Designing a nanobody against a Streptomyces HxlR family regulator

The binder covers a mostly helical surface of an HxlR family transcriptional regulator from Streptomyces, where a tryptophan and several aliphatic side chains lie among polar and charged residues. Both the structures and the binding outcomes described here are computed predictions, and none has been measured.

The target sequence is: MTRRRQDSDVCGVTAAIAVVDGKWKTALLWLLESGPHRPAELRRRLPGLSEKVLTEALREMAADGLVHREVYDVLPPKTVYSLTAFGRELAEALAPLSDWGHRRLERLAEAARPAS

The starting binder, a nanobody of 123 residues, is: QVQLVESGGGLVQAGGSLRLSCTASGRTSSIHNVAWFRQAPGKERDRVSAINLSMDITWYHDSVKGRFTISRDNAKNTVYLQMNSLKPEDTAVYYCAAARGFGGPSEKYVNYWGQGTQVTVSS

This is the structural model for those sequences.
Amino acid sequence: MTRRRQDSDVCGVTAAIAVVDGKWKTALLWLLESGPHRPAELRRRLPGLSEKVLTEALREMAADGLVHREVYDVLPPKTVYSLTAFGRELAEALAPLSDWGHRRLERLAEAARPAS
Amino acid sequence: QVQLVESGGGLVQAGGSLRLSCTASGRTSSIHNVAWFRQAPGKERDRVSAINLSMDITWYHDSVKGRFTISRDNAKNTVYLQMNSLKPEDTAVYYCAAARGFGGPSEKYVNYWGQGTQVTVSS
């Protein structure tokens, strides 16, 4: 019996990176870790972030289980985004990676300096 | 390994202004998030404002929006809190807090605390 096993494994690191892939998602995680936000507040704090791009990023983050969208029954209707427990776990998991990344940026900046 | 020192507190009349300073020493290159907290007597410690030094993003509690501004001077390893239009409700001990990691300046993630500086706003 010589049947090859299918190679369809998924790496946990690759899976984690996939949910923060994109220009704005790490900044959105940072802001939402600070507390719940309305979409207009997020746009004000992130210059260059269009309403269309924000809406798509938040929808993707919600689909990944990272954020919760709440709509309050007031006039006009009020929408607020917050981190889920799973989203907070991801933010915590990013801390050592962020530290490593900052050390990398320091190395790049040092390599680009003129000899002083 | 990082020490934080606050300064600039004091007594001020309602409607006045103060500027708090938080100066870091030691391994300051590891600090990427700085926040100001405050605690009034008998109350829980509240987050007032925060700055992500890497992304240059700021955050403010709704009670201080438009009145307080957080900023930084990298050459001096100092973060400032400019407090305008002060109210008696702003009376508290103000603490500088710093975190190494990515996450927001939630108290849960704070690595270093200053000793605090008193701000008193008289009516």

Numbering runs sequentially along each chain and follows no antibody scheme. Target residues are always identified as such, and all others belong to the binder. At the start, CDR1, CDR2 and CDR3 converge on target W30, while framework K65 forms a salt bridge with target E41. Each trial is compared with the working design, the best sequence up to that point.

What happens with N33L in CDR1 and S54A in CDR2? Predicted affinity falls sharply, and the pair is dropped. N33 donates or accepts a hydrogen bond at target W30, and S54 has one with target H102. Neither new side chain can form such bonds, but the variant cannot be placed reliably on the target, so the cause remains uncertain.

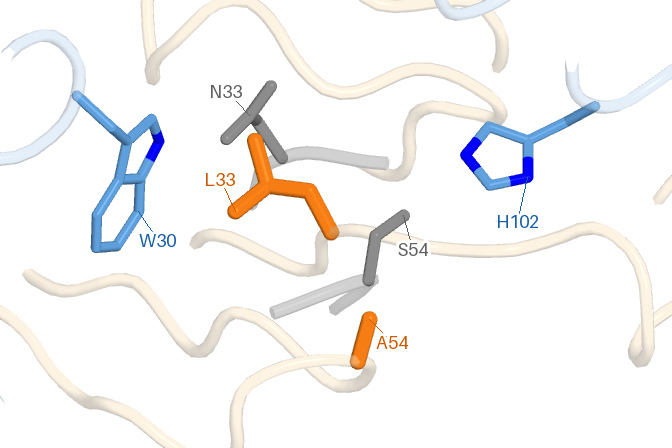
N33L and S54A are shown with target W30 and H102, with old side chains in gray, new ones in orange and target residues in blue. In every panel, a dashed line is a polar contact in that particular model; the description keeps to bonds found in a majority of the models.

How does the binder fare with S29G and N33Y in CDR1, plus F102I and P105A in CDR3? The predicted effect is strongly negative, and no dependable complex emerges. In the working design, which stays, F102 nestles among target T26, L29, W30, A91 and L94, and P105 also rests on target W30. Shrinking both may leave this largely nonpolar patch poorly covered, though the CDR1 mutations could matter too.

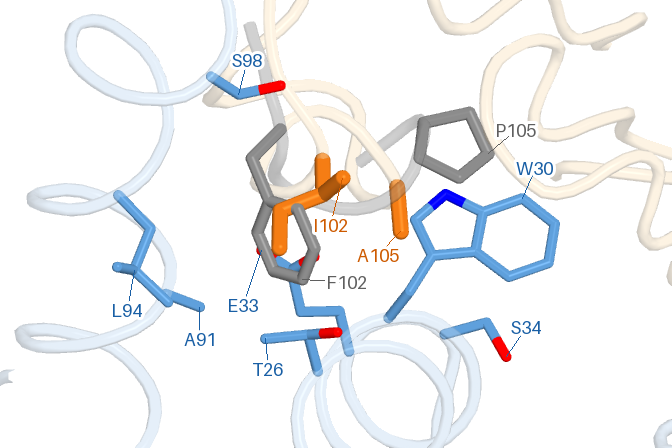
F102I and P105A are shown with target residues including T26, W30, A91 and L94.

What do S54T in CDR2 and G101L in CDR3 do? Predicted affinity falls, so neither is kept. T54 preserves the hydrogen bond to target H102, L101 leans on target A95 where glycine only grazed it, and R100 gains a salt bridge with target D99. These contacts do not explain the decline. One possibility is that the loop needs glycine's flexibility at 101.

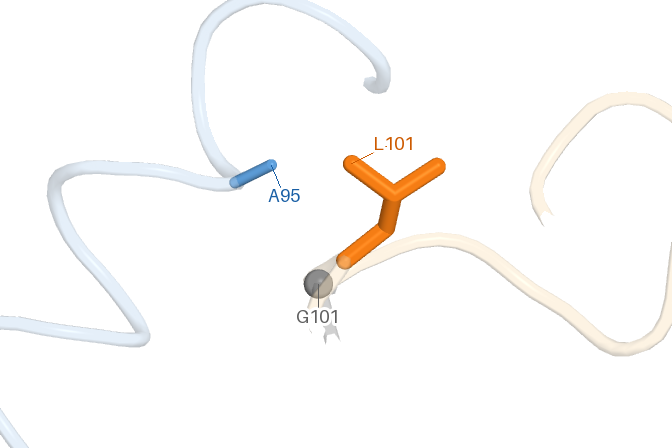
G101L is shown with target A95.

What about F102Y and Y109K, both in CDR3? Predicted affinity is essentially unchanged, and the working design stays. Y102 retains the phenylalanine's contacts, reaches target A95 and S98, and hydrogen bonds to the backbone of target T26 and W30. K109 exchanges tyrosine's packing for a salt bridge with target E33. Meanwhile P105 leaves target W30 and K108 loses its salt bridge with target E92, so gains and losses may cancel.

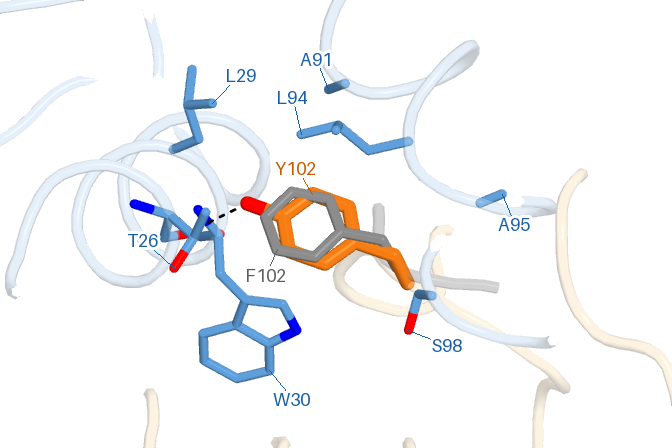
F102Y is shown with target T26, L29, W30, A91, L94, A95 and S98.

How does CDR2 respond to M55Y and I57W? The predicted effect is large and negative, and both are set aside. M55 and I57 together cover target T26, A27, W30, L31 and L46. Rigid aromatic rings may be too bulky where these aliphatic chains fit, although the variant yields no trustworthy structure in which to check.

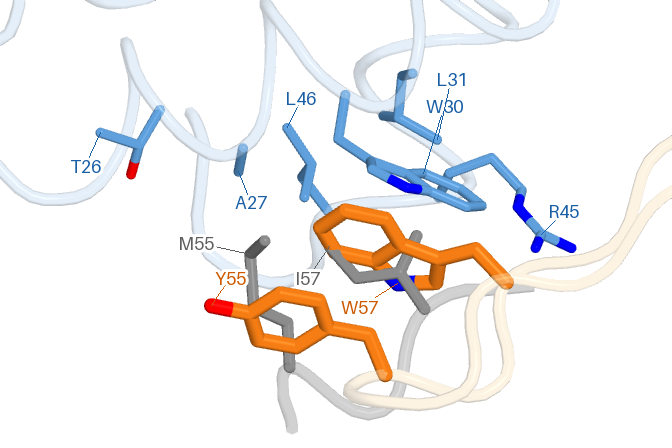
M55Y and I57W are shown with target T26, A27, W30, L31, R45 and L46.

What comes of N33E in CDR1, A50K and I51E in CDR2, and R100K in CDR3? Predicted affinity rises, and all four enter the working design. Like the alanine before it, K50 lies against target W30, but it adds hydrogen bonds to that residue's backbone and to target S34, plus a salt bridge with target E33. Lysine's hydrocarbon stem and charged tip suit a ring with an acid nearby. Binder E33 keeps a hydrogen bond to target W30, while E51 and K100 make only faint contact.

Elsewhere, framework R47 trades its bond to the target S34 backbone for a salt bridge with target E33, and S54 and P105 lose their contacts. K50 is a plausible source of the gain, but the trial does not isolate it.

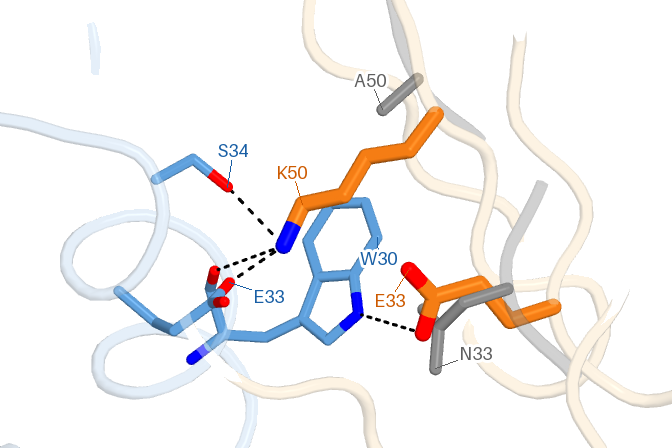
A50K and N33E are shown with target W30, E33 and S34.

Where do E33A in CDR1, K50L in CDR2, and G101T and F102N in CDR3 lead? Predicted affinity falls steeply, with no credible bound arrangement, and the set is discarded. It removes the polar groups through which binder E33 and K50 engage the target, stiffens the loop at 101, and replaces the F102 ring with a small amide. Any of these could contribute.

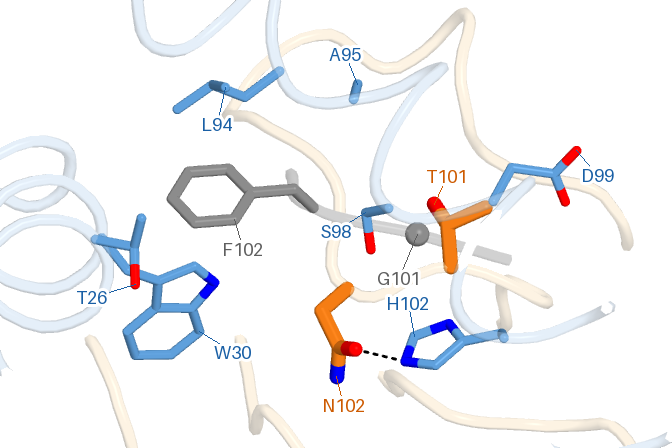
G101T and F102N are shown with target residues including W30, L94, A95, S98 and D99.

What is the effect of G103L and Y109T in CDR3? The predicted effect is positive, and both carry forward. L103, like the glycine, only skims target E33, and T109 keeps contact with target A95 while giving up target E92. P105 now settles against target R88 and A91, and a backbone hydrogen bond links S106 with target E92, although K108 loses its salt bridge there. The benefit may come from a reseating of the loop.

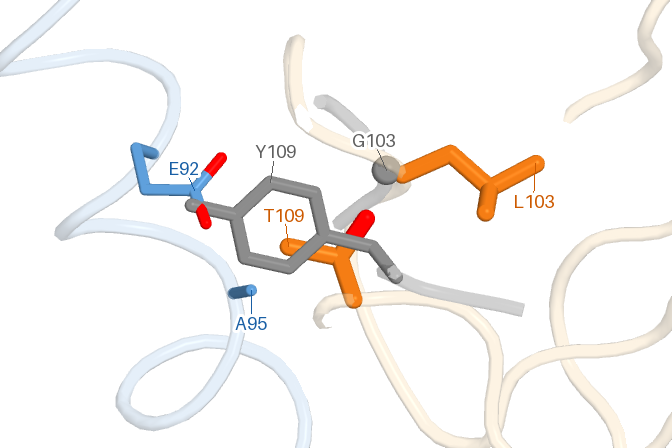
G103L and Y109T are shown with target E92 and A95.

What follows from K50Y and I57G in CDR2? Predicted affinity falls a long way, and the working design is retained. Tyrosine cannot reproduce the salt bridge from K50 to target E33, and glycine has no side chain to replace I57 against target W30 and L46. Both are plausible costs, but the variant's position on the target is too uncertain to tell.

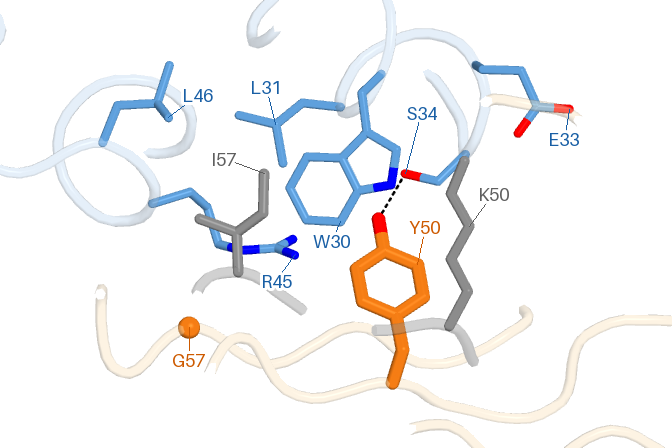
K50Y and I57G are shown with target residues including W30, E33, S34 and L46.

How do H32N in CDR1 and K100R in CDR3 turn out? The predicted effect is markedly negative, so neither is adopted. N32 stays against target H102 and adds a hydrogen bond, and R100 adds a salt bridge to the existing contact with target D99. P105 slips off target R88, which hardly accounts for so large a decline. Extra polar contacts need not improve a prediction.

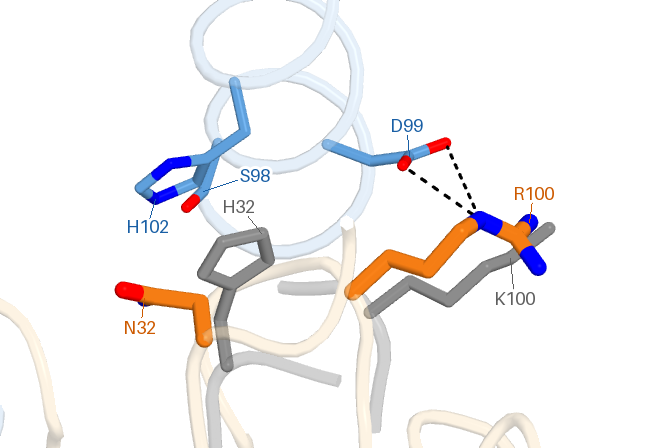
H32N and K100R are shown with target S98, D99 and H102.

What happens when E33I in CDR1 joins G101N in CDR3? Predicted affinity falls substantially, and the pair is left behind. I33 still touches target W30 but lacks glutamate's hydrogen bond, and N101 presses against target D99. M55 loses target W30, P105 loses target R88 and A91, and K65 sits near the like-charged target R45. A side chain at 101 may displace CDR3, though either mutation could be responsible.

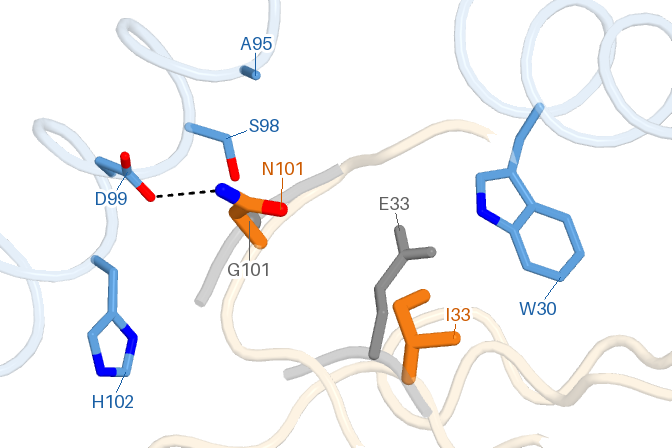
E33I and G101N are shown with target W30, A95, S98, D99 and H102.

What does E33L in CDR1 do by itself? Predicted affinity rises, and L33 joins the working design. Leucine gives up the hydrogen bond to target W30 and only brushes the ring. CDR2 adjusts: M55 and W59 come away from target W30, M55 reaches target T26, I57 reaches target A27, and W59 takes over from K50 in hydrogen bonding to target S34.

That hydrogen bond at 33 is therefore dispensable here, and removing a charge beside a nonpolar patch may help. Leucine also appeared in the first trial, so that decline may reflect S54A or the different surrounding sequence.

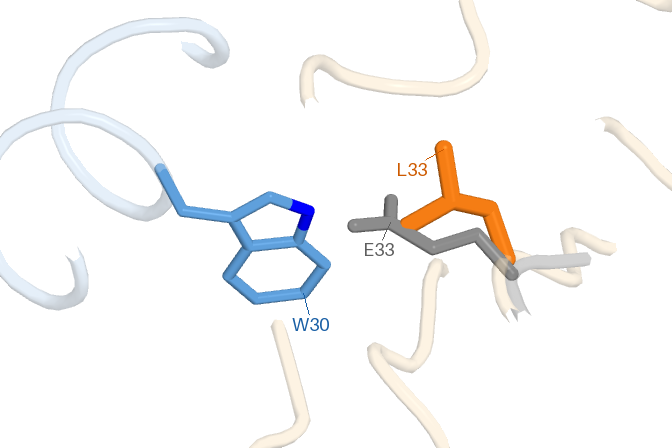
E33L is shown with target W30.

How do S30G in CDR1 and F102R in CDR3 fare? The predicted effect is severely negative, no reliable complex is obtained, and both are dropped. S30 has no consistent target contact, whereas F102 fills the site lined by target L29, W30 and L94. Placing a charge in that hydrophobic space is the likelier problem.

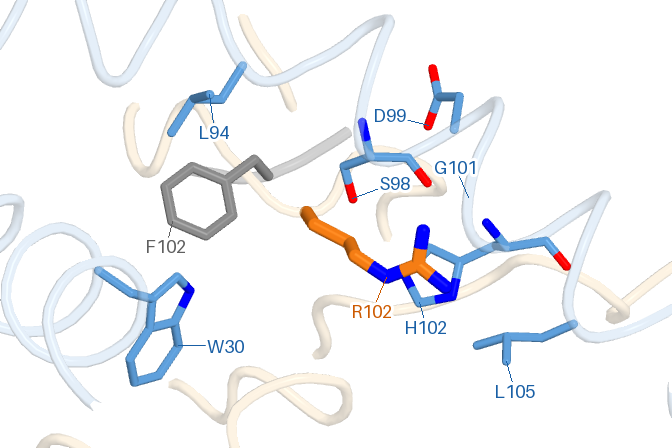
F102R, with the variant laid onto the earlier design's pose, is shown with target residues including W30, L94, S98 and D99.

What results from E51D and I57V in CDR2? Predicted affinity falls heavily, so the working design stands. Each mutation removes just one carbon. D51 remains marginal to target W30, while V57 keeps target W30 and L46 and swaps target A27 for target L31. These small shifts do not explain the size of the loss.

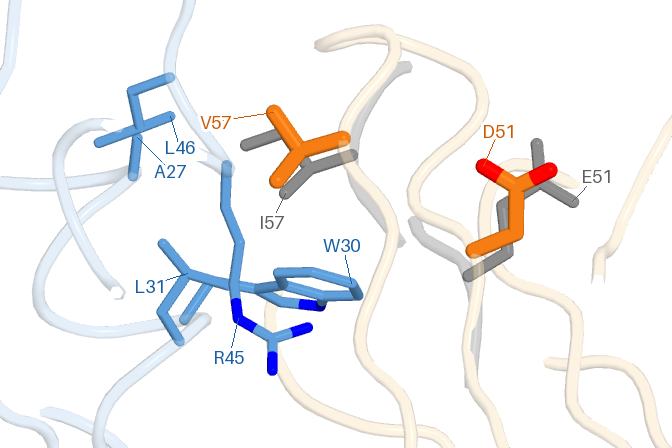
E51D and I57V are shown with target A27, W30, L31, R45 and L46.

And S29D in CDR1 with N52D in CDR2? The predicted effect is strongly negative, and neither carries forward. D29 brings a negative charge close to target E106, which serine only grazed, and D52 puts another against target W30 in place of a neutral amide. The CDR2 contacts gained with E33L also disappear. Repulsion and the cost of shielding a charge from water are both plausible causes.

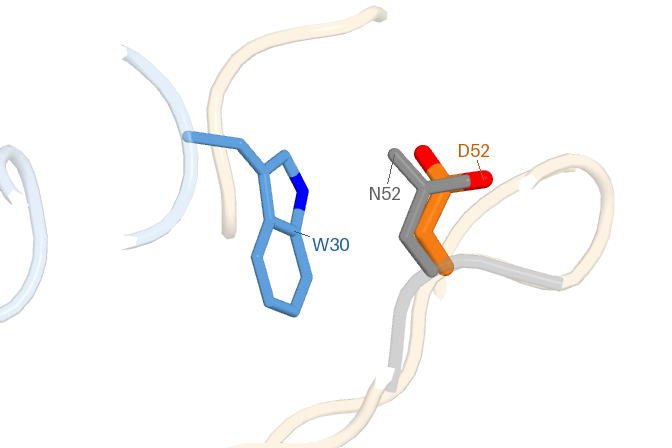
N52D is shown with target W30.

What does W59T in CDR2 do alone? Predicted affinity falls, and tryptophan stays. W59 lies against target S34 and hydrogen bonds to it, whereas T59 hardly reaches target W30, L31 or S34. I57 also loses target A27. Threonine appears too short to cover this edge of the site.

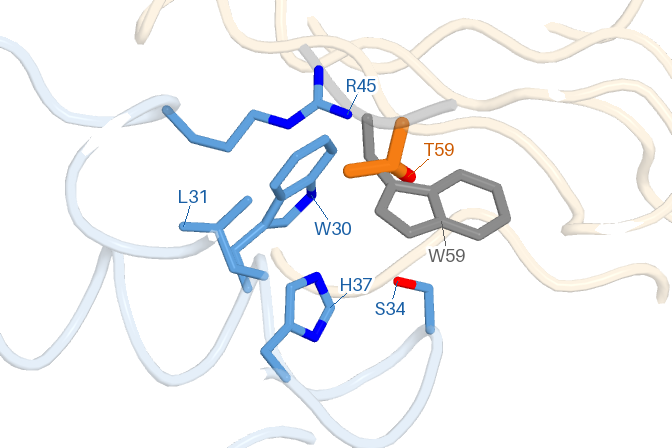
W59T is shown with target W30, L31, S34, H37 and R45.

What about S30A in CDR1 with F102L in CDR3? Predicted affinity falls sharply, and the pair is set aside. A30 makes only glancing contact with target E106. L102 keeps target T26, A91 and L94 but loses target L29 and W30. Although L103 now reaches target L29, it leaves target E92. This suggests that the site needs the breadth of an aromatic ring as well as hydrophobicity.

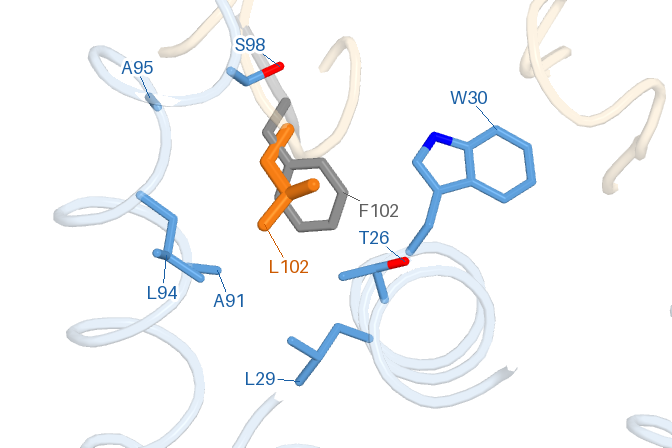
F102L is shown with target T26, L29, W30, A91, L94, A95 and S98.

How do E51Y in CDR2 and S106Y in CDR3 affect the design? The predicted effect is positive, and both are kept. Where serine only skimmed target E33, Y106 lays its ring against it and hydrogen bonds to target E92, so tyrosine's length seems well suited to spanning these acids. Y51 remains peripheral to target W30, though an indirect contribution cannot be excluded.

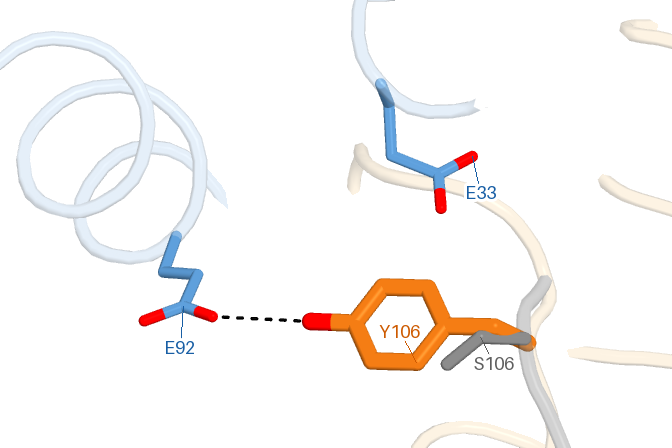
S106Y is shown with target E33 and E92.

Which design is best overall? It is the one from this last trial, carrying N33L, A50K, I51Y, R100K, G103L, S106Y and Y109T relative to the start. Its predicted affinity is far higher than the starting binder's, and its interface is modelled with confidence.

The final sequence is: QVQLVESGGGLVQAGGSLRLSCTASGRTSSIHLVAWFRQAPGKERDRVSKYNLSMDITWYHDSVKGRFTISRDNAKNTVYLQMNSLKPEDTAVYYCAAAKGFLGPYEKTVNYWGQGTQVTVSS

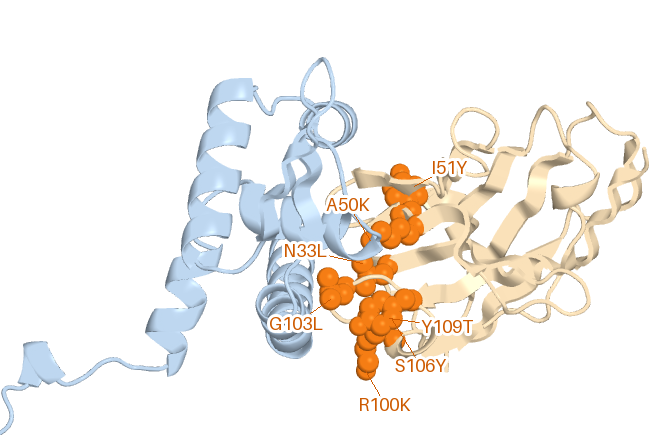
The whole final complex is shown with the target in pale blue, the binder in pale orange and the side chains that differ from the start as orange spheres.

What does this target want from a binder? The predictions favor close, largely nonpolar coverage of target W30 and its neighbors. That means an aromatic ring at binder position 102, with phenylalanine retained and tyrosine apparently tolerated, aliphatic M55 and I57, and uncharged L33 and N52. Around this center they favor K50 and R47 facing target E33, K65 facing target E41, a large W59 at target S34, and L103 and Y106 lying across target E33 and E92. H32 rests on target H102, and G101 hydrogen bonds through the backbone with target S98 and D99.

The predictions argue against shrinking W59 and, less firmly because those mutations come in combinations, against a nonaromatic residue at 102, any side chain at 101, resizing I57, removing the K50 charge, or placing acids at 29 and 52. They favor preserving the fit around target W30 over adding hydrogen bonds or salt bridges at the rim.